# Antibody variants against a Micromonosporaceae glyoxalase-like protein

The target is a glyoxalase-like domain-containing protein from Micromonosporaceae.

Target sequence: MSERFVIHLPVVANDLLSAQRLARVVAHWTHVLPQTEPGGATVSREDDQNVRHWVFCDRIMDGGRRCLLRPDHDGACSRRPGRR

Starting antibody Fv, numbered sequentially along each chain: VH: EVQLVESGGGLVQPGGSLRLSCAASGFTISNYKMNWVRQAPGKGLEWVGEIDDFVSGGTTHYAESVKGRFTISRDDSKNSLYLQMNSLKTEDTAVYYCARNGFIGTRYIILNTGMDPWGQGTTVTVSS VL: DIVMTQTPLSLSVTPGQPASISCKSSQSLVYSEGYTYLNWVLQKPGQSPQRLIYEASKRDSGVPDRFSGSGSGTDFTLKISRVEAEDVGVYYCMQFRKRSTFGQGTKLEIK

None of these binders has been made or assayed, so all structures and binding effects are predictions.

## CDR-H3 along target residues 50 to 54

The first mutant carries heavy-chain p.Gly105Asn, and the modelled interaction gets much stronger. The glycine has no stable contact, whereas asparagine hydrogen-bonds to target Trp54, and heavy-chain Tyr108 now rests against target Asp72. A short polar side chain seems to help anchor this part of CDR-H3. This becomes the current lead.

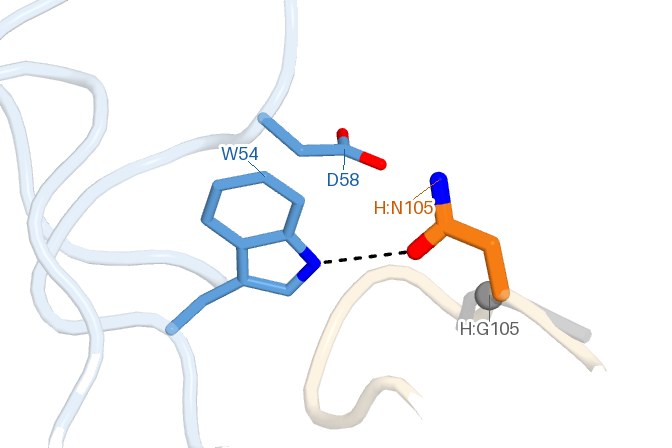
Heavy-chain p.Gly105Asn beside target Trp54 and Asp58, with the old residue gray, the new one orange and the target's blue. Each close-up shows one of several predicted models, with close polar atoms joined by dashes; some don't hold up in repeat predictions, and the text doesn't count them.

With heavy-chain p.Ile110Gly, computed binding goes down sharply. The isoleucine pairs its backbone with target Arg52 and lies against that residue and Trp54. The mutant cannot be placed reliably, plausibly because glycine removes that packing and loosens the loop. The current lead stands.

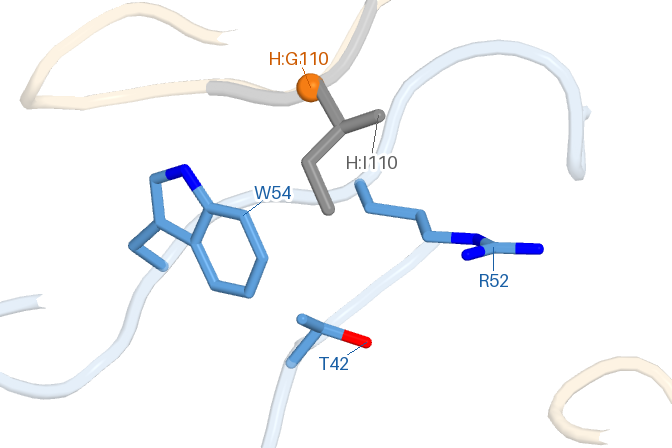
Heavy-chain p.Ile110Gly with target Thr42, Arg52 and Trp54.

Heavy-chain p.Asn112Gly is predicted to destabilize the complex severely and is dropped. Backbone hydrogen bonding to target Asn50 survives, but the asparagine's side-chain bond and packing there disappear. Backbone pairing alone appears insufficient.

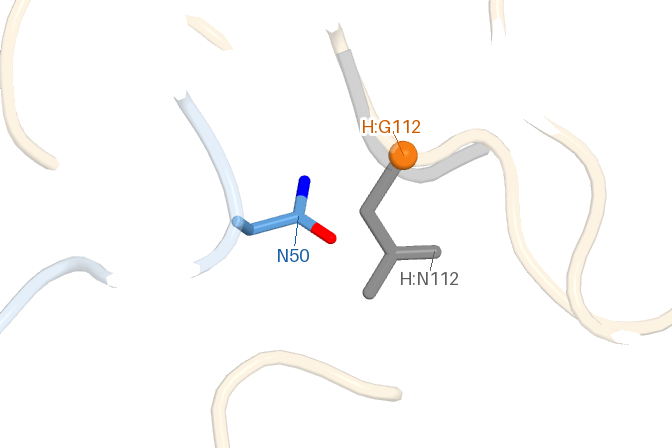
Heavy-chain p.Asn112Gly facing target Asn50.

When heavy-chain p.Ile109Leu is combined with light-chain p.Phe96Leu in CDR-L3, the modelled interface deteriorates greatly, and neither is kept. Heavy-chain Leu109 still meets target Val51 and His53, and light-chain Leu96 retains the backbone bond to target Asn50. The contacts explain neither the loss nor which change causes it.

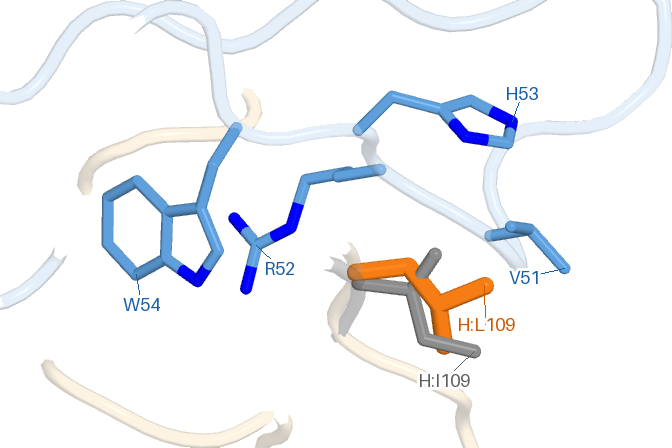
Heavy-chain p.Ile109Leu against target Val51 through Trp54.

Heavy-chain p.Tyr108Phe leaves computed binding about level. Either residue pairs its backbone with target Trp54 and covers target Pro71 and Asp72, so the hydroxyl looks dispensable here. The current lead keeps tyrosine.

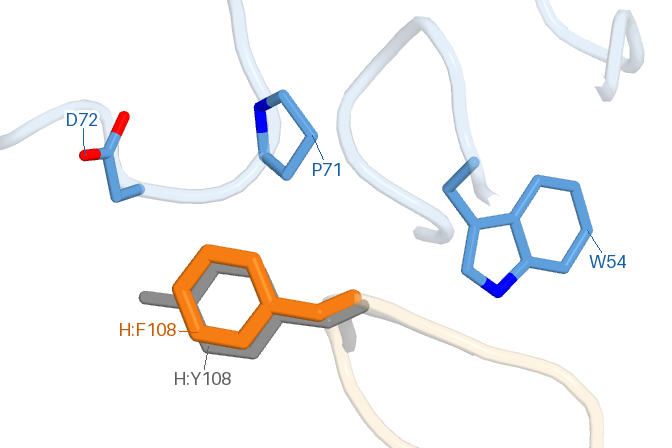
Heavy-chain p.Tyr108Phe with target Trp54, Pro71 and Asp72.

## CDR-L1 and the heavy-chain loops

Together, light-chain p.Tyr31Asn and p.Tyr37Phe in CDR-L1 are expected to enhance affinity, and both enter the current lead. Light-chain Tyr31 hydrogen-bonds to target Asp47 and lies against it and Asp48, while the smaller asparagine bonds and packs with Asp48 alone. Light-chain Phe37 gives up the tyrosine's contacts with target Asp48 but stays against Asn50, and light-chain Glu33 gains packing with target Arg45. A compact hydrogen-bond donor may suit this acidic loop, though this mutant does not separate the changes.

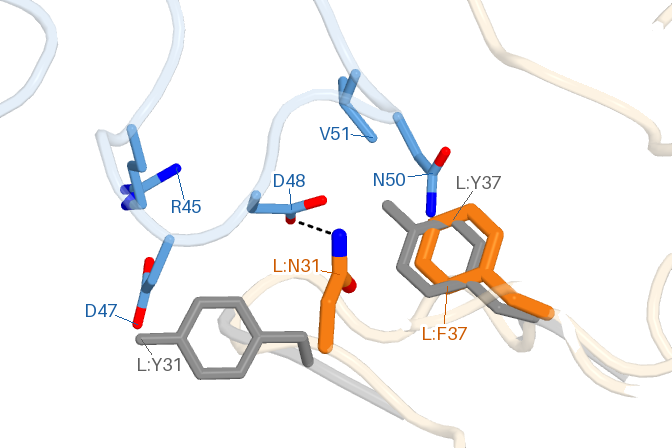
Light-chain p.Tyr31Asn and p.Tyr37Phe near target Arg45, Asp47, Asp48 and Asn50.

Pairing heavy-chain p.Phe54Ile with p.Tyr108Arg makes the modelled interaction weaker, so both are set aside. In CDR-H2, the phenylalanine spans target Arg4, Phe5 and Val6, but isoleucine reaches only Arg4. Heavy-chain Arg108 keeps the backbone pairing and trades ring packing for a salt bridge to target Asp72, while heavy-chain Arg107 comes close to the like-charged target Arg59. Lost packing and repulsion probably outweigh the new bridge.

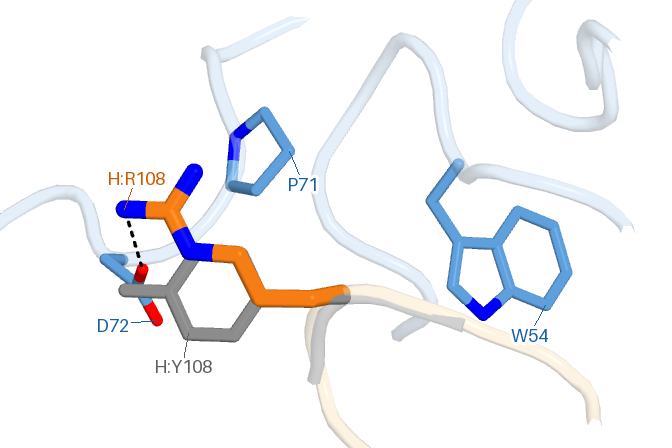
Heavy-chain p.Tyr108Arg with target Trp54, Pro71 and Asp72.

Light-chain p.Glu33His is expected to reduce affinity substantially and is not retained. Histidine hydrogen-bonds to target Arg45 and His53 and packs against the latter, but the glutamate's salt bridge to Arg45 is gone. Negative charge seems to matter more here than hydrogen bonding alone.

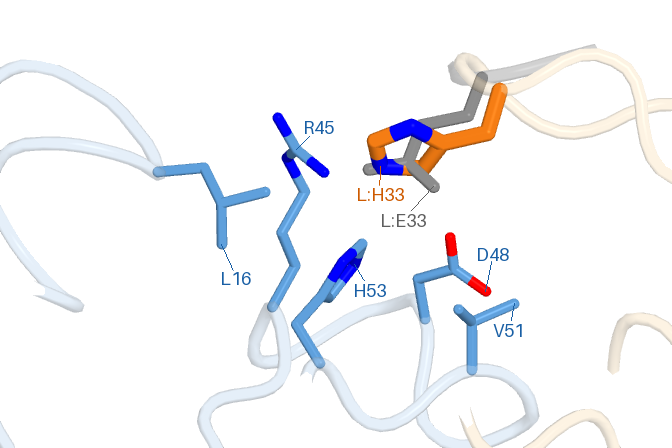
Light-chain p.Glu33His among target Arg45, Asp48, Val51 and His53.

For heavy-chain p.Asn105Val with p.Tyr108Thr, computed binding goes down, leaving the current lead in place. Valine still touches target Trp54 but loses the hydrogen bond to it. Threonine preserves the backbone pairing without covering target Pro71 and Asp72. Either loss could be responsible.

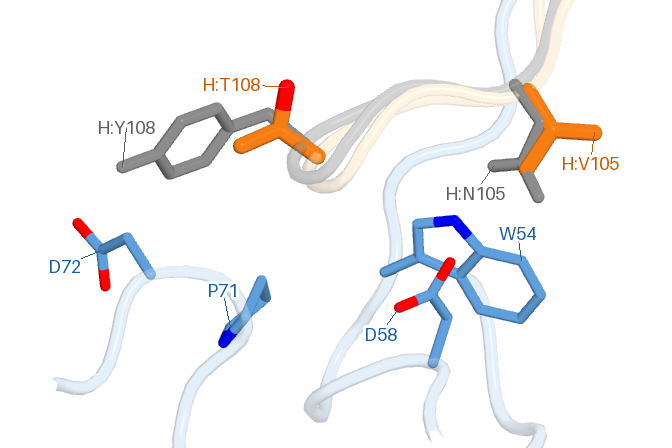
Heavy-chain p.Asn105Val and p.Tyr108Thr with target Trp54, Asp58, Pro71 and Asp72.

The mutant bearing heavy-chain p.Asp53Ser and p.Ile109Gln is predicted to destabilize the complex and goes no further. Serine forfeits the CDR-H2 salt bridge to target Arg52. Glutamine still meets target Val51 and His53, though a polar amide may suit that spot less than isoleucine does. Heavy-chain Tyr108 also slips off target Pro71, and a new bond from light-chain Arg97 to the backbone of target Asp47 apparently cannot compensate.

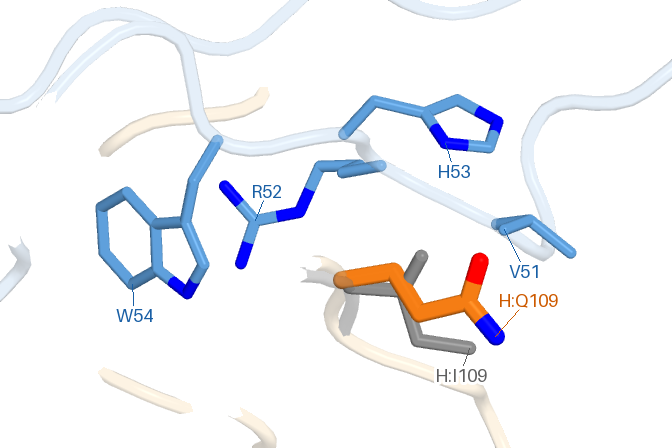
Heavy-chain p.Ile109Gln against target Val51 through Trp54.

With heavy-chain p.Asp53Gln, p.Tyr108Phe and p.Ile110Gln, the modelled interface deteriorates, and none is carried forward. Heavy-chain Gln53 only grazes target Arg52, and heavy-chain Asn105 loses its hold on target Trp54. Meanwhile, heavy-chain Gln110 keeps its backbone pairing and adds packing and a hydrogen bond with target Arg52, and heavy-chain Ile109 gains a backbone bond to target Trp54. Since the phenylalanine was neutral alone, suspicion falls on the glutamines, perhaps through the missing salt bridge.

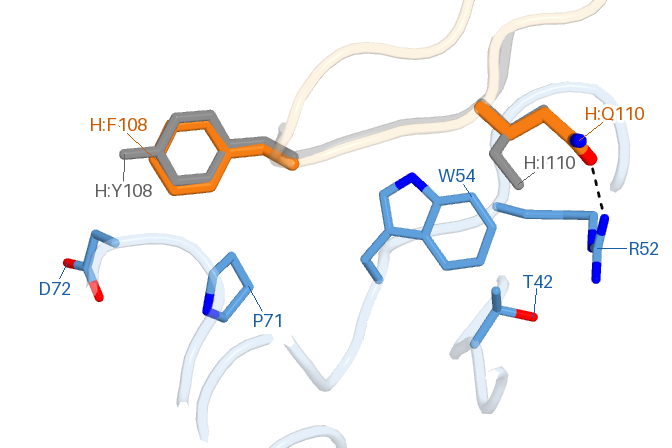
Heavy-chain p.Tyr108Phe and p.Ile110Gln with target Arg52, Trp54, Pro71 and Asp72.

## The interface rim and neighbouring side chains

Light-chain p.Ser32Thr leaves the modelled interaction essentially unchanged. Both residues merely brush target Arg45, so the extra methyl probably has little to act on. Serine stays.

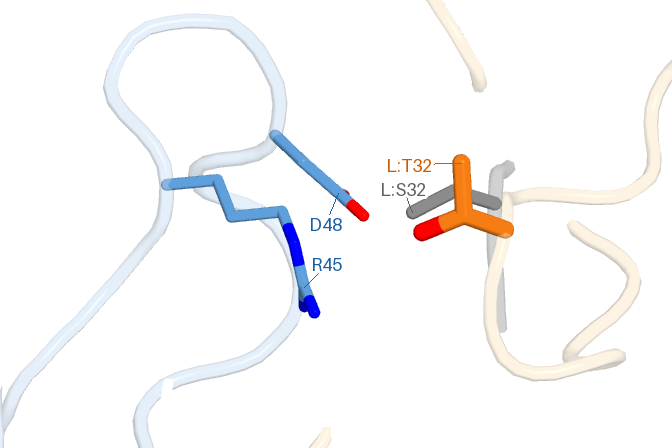
Light-chain p.Ser32Thr near target Arg45 and Asp48.

Heavy-chain p.Ser56Gly and p.Arg107Pro, together with light-chain p.Tyr35Phe, are predicted to stabilize the complex, and all three join the current lead. Proline settles against target Asp72, which the arginine only skims, and may also stiffen CDR-H3. Heavy-chain position 56 remains in marginal contact with target His8 and Arg52, as does light-chain position 35 with target Val51.

Elsewhere, heavy-chain Val55 now packs against target Arg52, heavy-chain Tyr108 hydrogen-bonds to target Asp72, and light-chain Arg97 bonds to the backbone of target Asp47. The loops seem to seat better collectively, and no single change can take the credit.

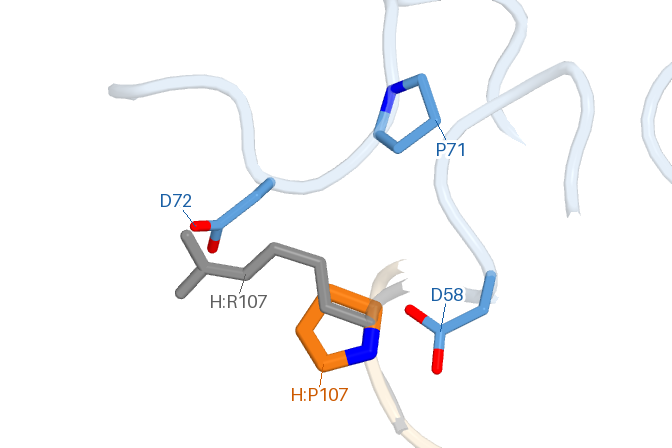
Heavy-chain p.Arg107Pro with target Asp58, Pro71 and Asp72.

After the light-chain reversion p.Phe37Tyr, computed binding hardly moves, so phenylalanine remains. Tyrosine regains its hydrogen bond and packing with target Asp48, and light-chain Glu33 no longer sits near that like charge. The flat result suggests that light-chain Asn31 supplied the earlier CDR-L1 gain, although the background now differs.

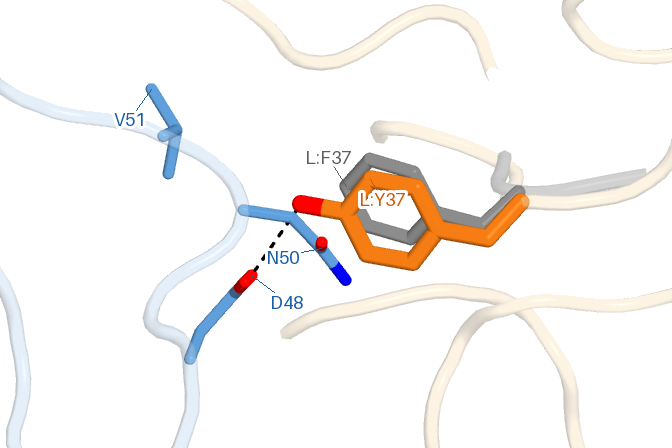
Light-chain p.Phe37Tyr beside target Asp48, Asn50 and Val51.

Heavy-chain p.Gly56Asn is expected to reduce affinity and is left out. Asparagine adds only a glancing contact with target Gln49, while light-chain Arg97 loses its bond to target Asp47. The local contacts explain little, though glycine may permit a CDR-H2 conformation that a side chain disturbs.

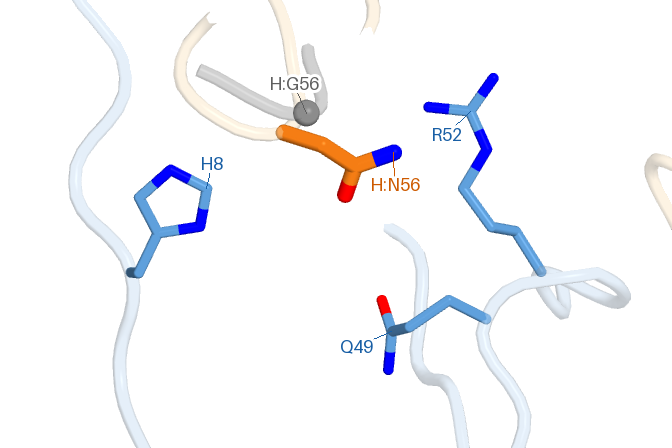
Heavy-chain p.Gly56Asn near target His8, Gln49 and Arg52.

Under heavy-chain p.Tyr108Ala and p.Ile109Phe, the modelled interaction gets weaker, and the current lead holds. Alanine keeps the backbone pairing with target Trp54 but loses the packing on target Pro71 and Asp72 and the hydrogen bond to the latter. Phenylalanine meets the same residues as isoleucine, and light-chain Phe35 gains packing against target Val51. The missing tyrosine ring is a plausible cause, but added bulk next door may contribute.

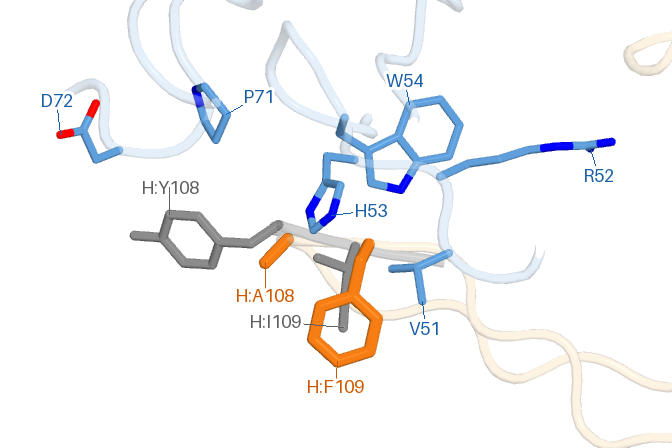
Heavy-chain p.Tyr108Ala and p.Ile109Phe with target Val51 through Trp54, Pro71 and Asp72.

## The whole interface

The best-ranked design carries heavy-chain p.Ser56Gly, p.Gly105Asn and p.Arg107Pro with light-chain p.Tyr31Asn, p.Tyr35Phe and p.Tyr37Phe. Its interface is confidently predicted, and its modelled interaction is much stronger than that of the starting Fv.

Its sequence: VH: EVQLVESGGGLVQPGGSLRLSCAASGFTISNYKMNWVRQAPGKGLEWVGEIDDFVGGGTTHYAESVKGRFTISRDDSKNSLYLQMNSLKTEDTAVYYCARNGFINTPYIILNTGMDPWGQGTTVTVSS VL: DIVMTQTPLSLSVTPGQPASISCKSSQSLVNSEGFTFLNWVLQKPGQSPQRLIYEASKRDSGVPDRFSGSGSGTDFTLKISRVEAEDVGVYYCMQFRKRSTFGQGTKLEIK

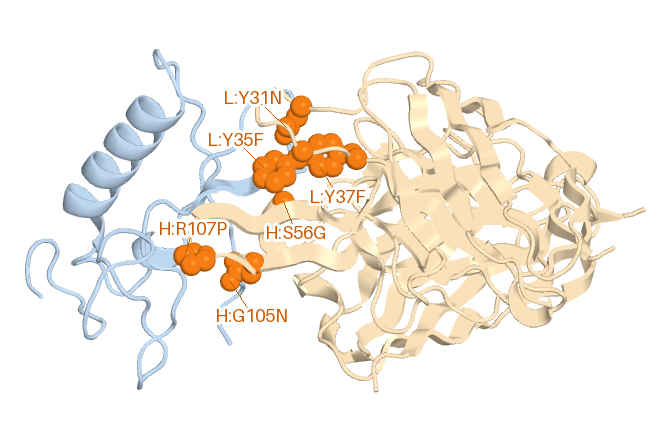
The whole complex, with the target pale blue, the binder pale orange and side chains that differ from the start as orange spheres.

The predictions favor a CDR-H3 that pairs its backbone with target Asn50, Arg52 and Trp54 and supports that pairing with side chains. On the heavy chain, this means asparagines at 105 and 112 for hydrogen bonding, an aromatic ring at 108 over target Pro71 and Asp72, and isoleucines at 109 and 110 for packing. Heavy-chain Phe54 against target residues 4 to 6 also appears preferred, though positions 54 and 109 were only changed alongside others.

Acidic side chains are favored opposite the target's arginines: light-chain Glu33 for Arg45 and, less certainly, heavy-chain Asp53 for Arg52. The best model also bridges heavy-chain framework Asp76 to target Arg4. Around the edge, the favored combinations contain compact residues, namely light-chain Asn31 and heavy-chain Gly56 and Pro107.

The predictions argue against glycine at heavy-chain 110 or 112, asparagine at heavy-chain 56, neutralizing the acids facing target Arg45 and Arg52, and removing the rings at heavy-chain 54 or 108. An added hydrogen bond or salt bridge does not guarantee better computed binding, especially when existing packing or charge pairing is lost along with it.